Researcher: The target is a PilZ domain-containing protein: MKNQRKHERVHVQFRSHFSMKGKMLAGDGDLTDLSPGGCRILSPVQVLVGAEVELCIFPGDSANPILIDGATVRWCRPNEFGLSFTKIRVPVQRQLTDVWRKLAKPA

The starting binder is a nanobody, numbered sequentially: QLQLVESGGGLVQAGGSMRLSCAASRNIRRYVMGWHRQAPGKQRELVAKIIYEFGFYADSVKGRFTISRDNTKNTVYLQMNSLKVEDTAVYYCAAADILGEEVYWGQGTQVTVSS

Backbone model:
Amino acid sequence: MKNQRKHERVHVQFRSHFSMKGKMLAGDGDLTDLSPGGCRILSPVQVLVGAEVELCIFPGDSANPILIDGATVRWCRPNEFGLSFTKIRVPVQRQLTDVWRKLAKPA
Amino acid sequence: QLQLVESGGGLVQAGGSMRLSCAASRNIRRYVMGWHRQAPGKQRELVAKIIYEFGFYADSVKGRFTISRDNTKNTVYLQMNSLKVEDTAVYYCAAADILGEEVYWGQGTQVTVSS
């Protein structure tokens, strides 16, 4: 059955912090192109495809930070990389999906 | 220049608890803080790190250790419960700036867990 689409990516510009799993290497980045399962990070920090990161997303206003326990770097370019979320607690997945739905709806 | 000084190490029986402290010479709000350990003959390993108020742990200590920070005291803590002999090591406090350009290390504190 091929009629289901993956979730759309919504353009956002959230501050984020990330760190390499098991390491002290960390960075700041602008989080863009958000879906319930992934995002793009704009950051000058060098990362490798396949690396595991922890990610903290700051959606602003009164929203609590969103903590992604694990994400995998799927691609990288100078000053940007793409993440697939691989370890998310159930309440956090709901939080992330709610943020995404609000931003995907027409005004 | 960030300086880090660990304290709280010592001798403890297996099953016991111990709390390590790491005092920083200046504000740590914007740093990733962490605890590493090095047992004799082993490589130094990350045990726990804290990003803002969120802690992350090695699998070997998950559920037993808790990292926390008090930004008003520029201090990071490691609460270690249910200690095992294999937790015996020198424990090092570490701090990394947001860009990851430099990691600062303390001099370490010995933790010895006896059976």

Modeller: Every structure and binding effect here is computed rather than measured.

Researcher: How does the binder mutant Y52P, A95T, A96L compare with the start?

Modeller: It is predicted to bind more weakly. In CDR2, proline loses Y52's contact with target F58. In CDR3, L96 reaches target L25 as well as M24, while position 95 still only grazes M24 and neighbouring A94 loses its hold there. No single mutation can be blamed, and the start remains the running best.

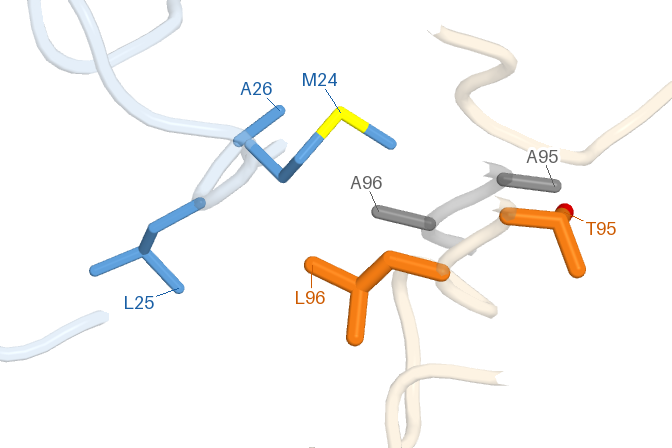
A96L and A95T near target M24, L25 and A26, with old side chains gray, new ones orange and target residues blue. Throughout, dashed lines are the polar contacts of just the one model drawn; some don't hold up in repeat predictions, and the text doesn't count them.

Researcher: True or false: with Y52R, the binder falls behind the running best.

Modeller: False; predicted binding is about the same. Arginine's long side chain lies against target F58 as tyrosine does, with no evident net cost from the like charge of target R15 nearby.

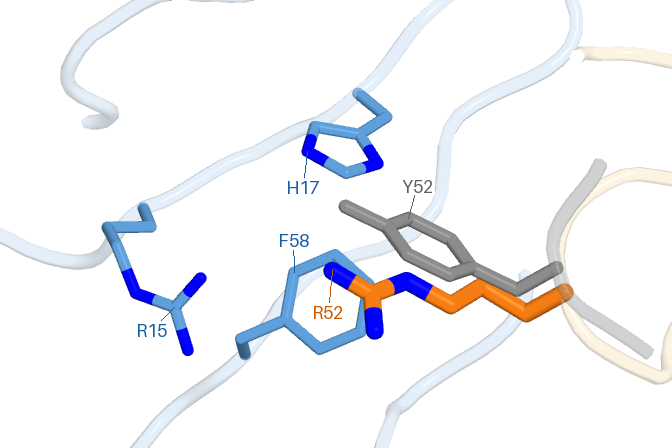
Y52R beside target R15, H17 and F58.

Researcher: Characterise the effect of R30Y, K49W and Y52K.

Modeller: Very unfavourable: predicted binding suffers badly, and the mutant cannot be placed reliably. In the running best, R30 in CDR1 pairs with target D28. K49 in CDR2 forms a salt bridge with target E54 and hydrogen bonds to target S19 and the backbone of M20 and K23. A bulky, uncharged tryptophan probably cannot reproduce that network.

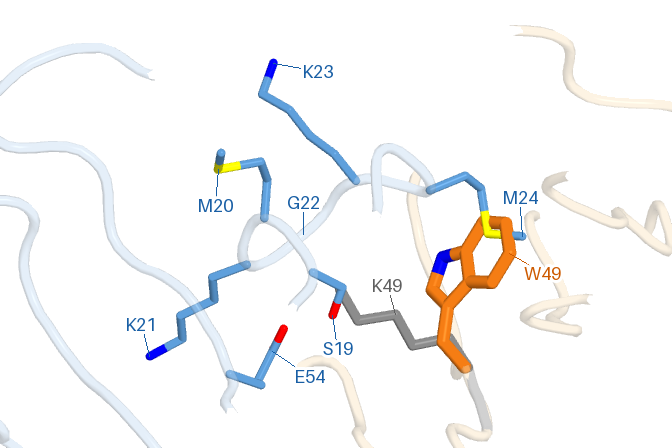
K49W laid onto the earlier design's pose, near target S19, M20, K23 and E54.

Researcher: Does Y52M improve on the running best?

Modeller: No, predicted binding is on a par. Methionine keeps the contact with target F58, suggesting that position 52 needs no aromatic ring.

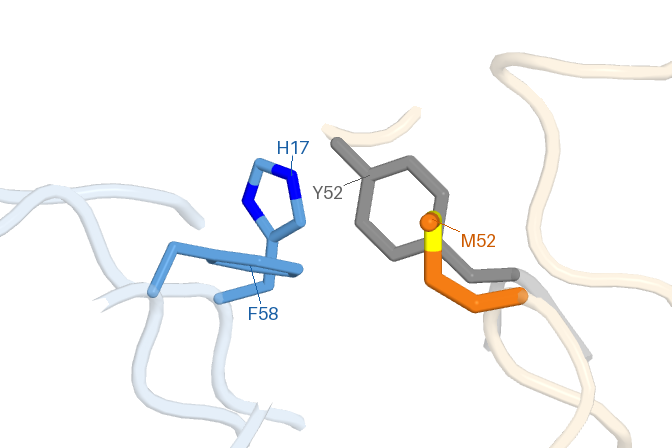
Y52M beside target H17 and F58.

Researcher: Do K49Q, A95F and A96I make the binder stickier?

Modeller: No, it is predicted to be far less sticky, with no dependable pose. Glutamine can hydrogen-bond but lacks lysine's charge for target E54. Enlarging both CDR3 alanines may also crowd target M24.

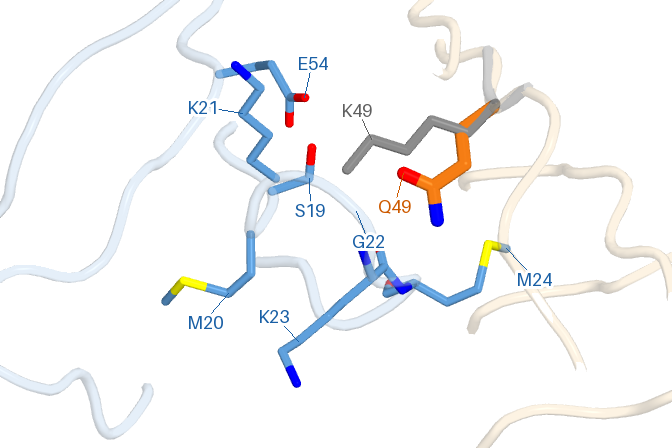
K49Q laid onto the earlier design's pose, near target S19, M20, K23 and E54.

Researcher: Does binding survive K49T, Y52L and L99I intact?

Modeller: No, predicted binding weakens sharply, and the new contacts are uncertain. Binder L99 has no stable contact to lose, whereas threonine is probably too short for K49's partners. Replacing the tyrosine beside target F58 may contribute too.

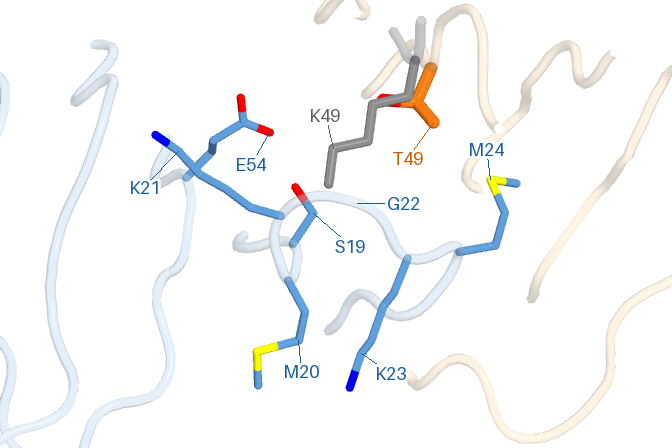
K49T near target S19, M20, K23 and E54.

Researcher: Describe how the Y52V, F56N, V103N mutant binds compared with the running best.

Modeller: More weakly, by prediction. Binder F56 rests against target E54 and L67, but asparagine keeps only E54, so lost hydrophobic packing is a plausible cause. Position 52 also shifts from target F58 to H17, and position 103 loses its faint touch on target M24.

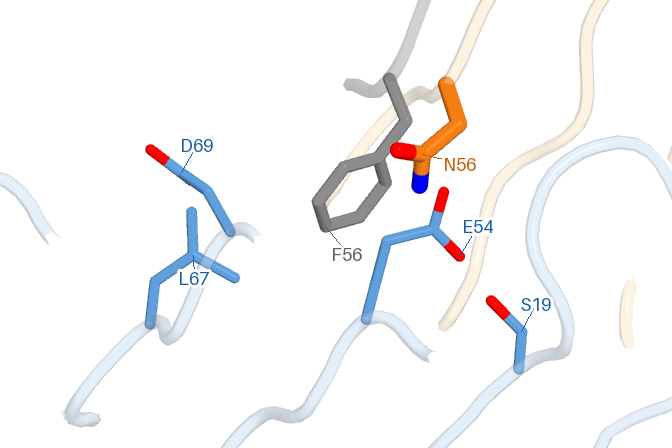
F56N near target S19, E54, L67 and D69.

Researcher: True or false: with A94E, D97L and G100D, the binder no longer matches the running best.

Modeller: False; it is expected to bind about as well. E94 meets target M24 as alanine does. Positions 97 and 100 only skim target A26 beforehand; afterwards L97 has no lasting contact and D100 brushes target L25. Their marginal role may explain the tolerance.

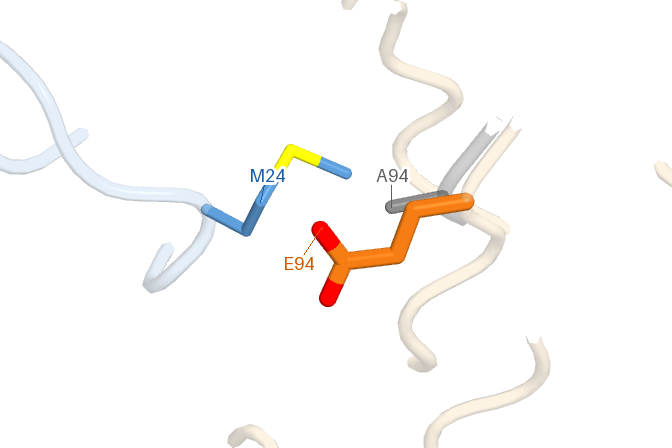
A94E beside target M24.

Researcher: What is the effect of K49Q, F54Y and G100V?

Modeller: Strongly unfavourable in the prediction, which settles on no trustworthy pose. F54Y adds a hydroxyl to a ring lying against target C56, P65 and L67, and G100V restricts the CDR3 backbone. Losing K49 is again the likely problem, though it is not changed alone.

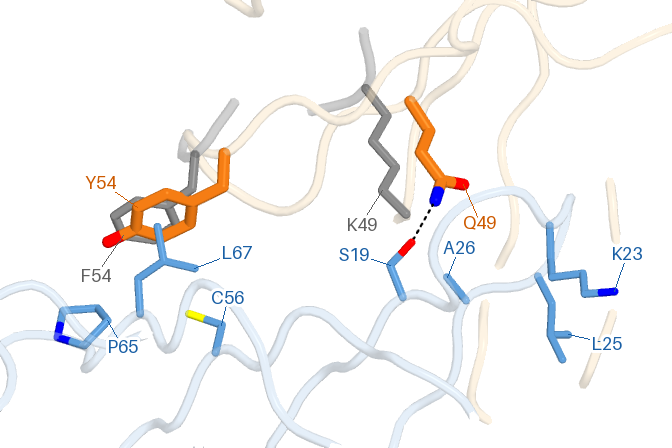
K49Q and F54Y near target S19, K23, C56, P65 and L67.

Researcher: Compared with the running best, does R30H improve binding?

Modeller: No, computed binding is about level. Histidine gives up the salt bridge with target D28. Either that pair adds little, or shifts elsewhere, such as binder V32 meeting target M24, compensate.

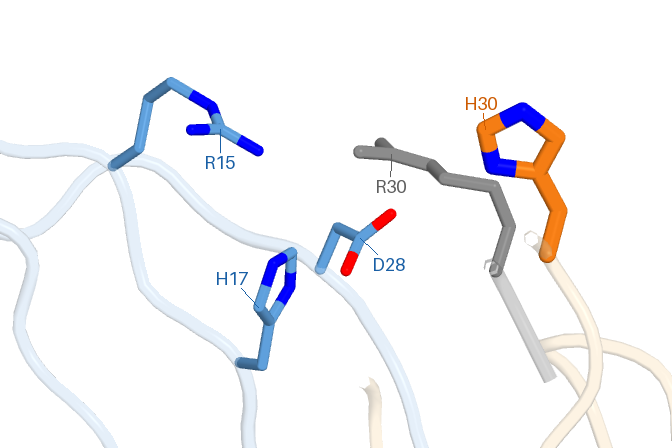
R30H near target R15, H17 and D28.

Researcher: Does L99N make the binder stickier?

Modeller: Yes, it is predicted to be far stickier, and becomes the running best. Where leucine makes no lasting contact, N99 in CDR3 forms a backbone-to-backbone hydrogen bond with target A26, nestles against G27 and V45, and hydrogen-bonds to the backbone of D28. A compact polar residue seems to suit this target strand's available backbone groups. Binder Y52 also gains a hydrogen bond to target D28.

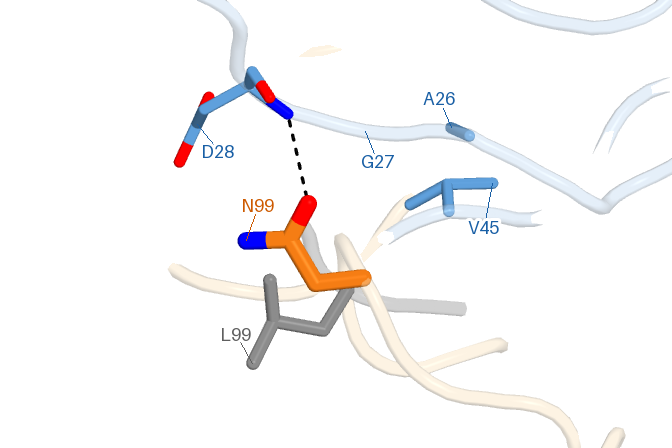
L99N beside target A26, G27, D28 and V45.

Researcher: With N99 carried forward, does binding survive V32K intact?

Modeller: No, predicted binding falls steeply, leaving no reliable pose. V32 in CDR1 sits against target M24, and a long, charged lysine probably fits that hydrophobic contact poorly.

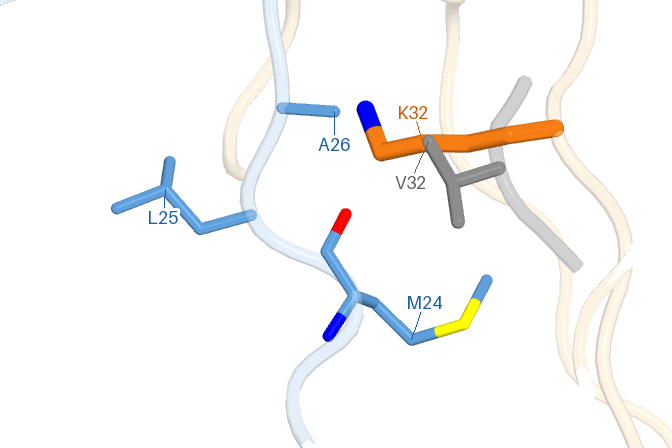
V32K near target M24, L25 and A26.

Researcher: How does the I51H, Y52L, N99S mutant compare with the running best?

Modeller: It is predicted to bind far more weakly. H51 in CDR2 touches target H17 and A26 more fully than isoleucine, but L52 loses target H17 and D28, and S99 loses the hydrogen bonds to the strand. Binder K49's salt bridge with target E54 disappears too.

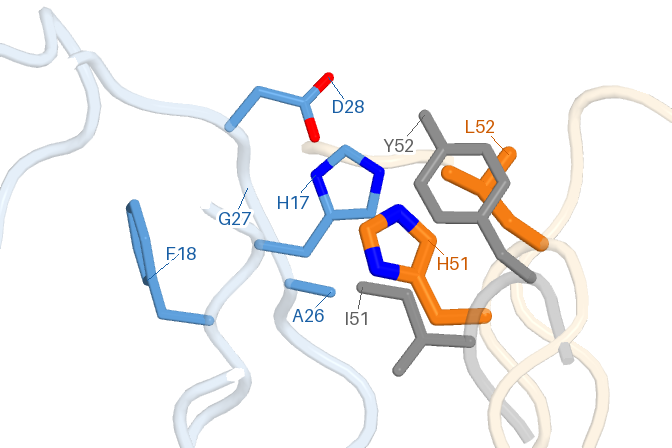
I51H and Y52L near target H17, F18, A26 and D28.

Researcher: True or false: with I51L, F56Y and N99S, binding falls below the running best.

Modeller: True, far below in the prediction. L51 gains contact with target H17, but Y56 loses target L67 and S99 lets go of the strand. Both serine mutants suggest that polarity alone is insufficient at 99, although each carries other mutations.

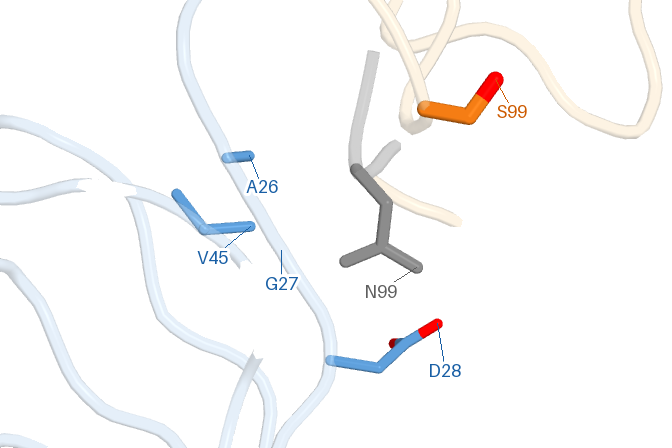
N99S beside target A26, G27, D28 and V45.

Researcher: Characterise the effect of R30S, Y52E and I98F.

Modeller: Unfavourable: modelled binding suffers. F98 in CDR3 spreads from target G27 onto H17 and A26, and E52 hydrogen-bonds to H17. However, target D28 loses both R30's salt bridge and Y52's hydrogen bond, which may outweigh those gains.

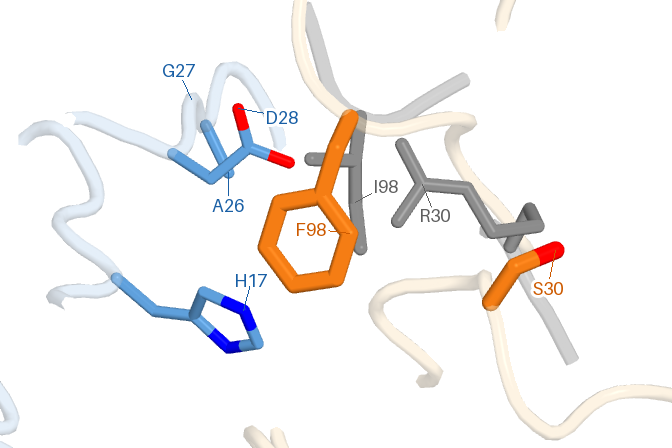
I98F and R30S near target H17, A26, G27 and D28.

Researcher: Do I51V, F54N and N99D improve on the running best?

Modeller: Yes, predicted binding improves, and all three are carried forward. D99, shaped much like asparagine, keeps the strand contacts despite the like charge of target D28. V51 stays peripheral, N54 trades target C56, F58 and P65 for L67, and binder Y52 adds packing against D28. These contacts do not clearly explain the gain.

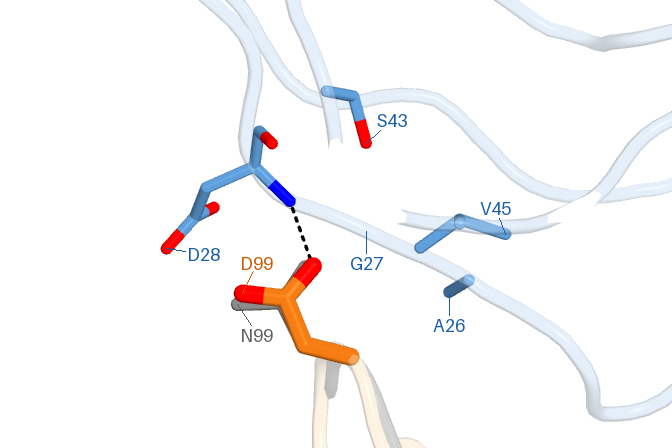
N99D beside target A26, G27, D28, S43 and V45.

Researcher: Do K49M, F56E and A95W make this binder stickier?

Modeller: No, far less sticky by prediction, with no credible pose. Methionine cannot supply K49's polar bonds, E56 would put a negative charge near target E54, and W95 may crowd target M24. Any of these could contribute.

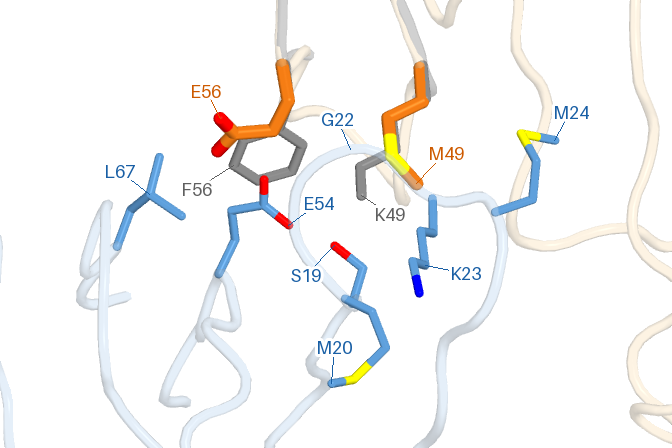
K49M and F56E laid onto the earlier design's pose, near target S19, K23, E54 and L67.

Researcher: Which design is best overall?

Modeller: The one carrying I51V, F54N and L99D relative to the start. It is predicted to bind far better than the start, with a confidently modelled interface: QLQLVESGGGLVQAGGSMRLSCAASRNIRRYVMGWHRQAPGKQRELVAKIVYENGFYADSVKGRFTISRDNTKNTVYLQMNSLKVEDTAVYYCAAADIDGEEVYWGQGTQVTVSS

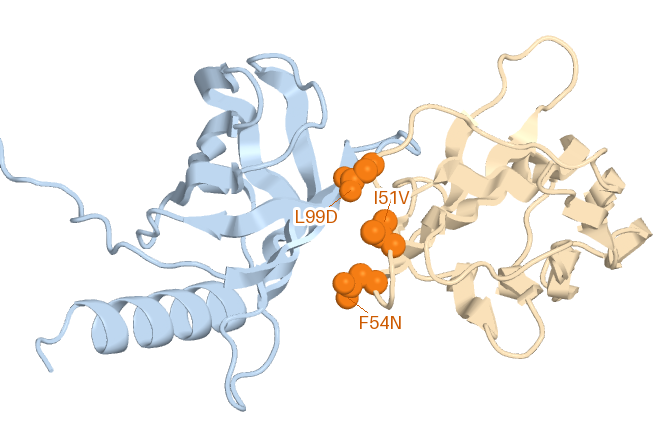
The final complex, with the target pale blue, the binder pale orange and side chains that differ from the start as orange spheres.

Researcher: What does this target want from a binder?

Modeller: The predictions favour two polar anchors. One is asparagine or aspartate at binder position 99, bonding to the target backbone at A26 and D28. The other appears to be lysine at 49, linking target S19, M20, K23 and E54; every mutant lacking it fares far worse, though all carry other mutations.

Around these, they favour compact hydrophobic V32 and probably A96 against target M24, and phenylalanine at 56 against target L67. Binder position 52 accepts arginine or methionine in the starting design, but tyrosine offers a hydrogen bond to target D28 once position 99 engages the strand. Binder positions 30, 54, 94, 97 and 100 allow some variation.

They argue against replacing K49, putting lysine at 32 or returning to leucine at 99, and, less certainly, against serine at 99 or more polar residues at 56.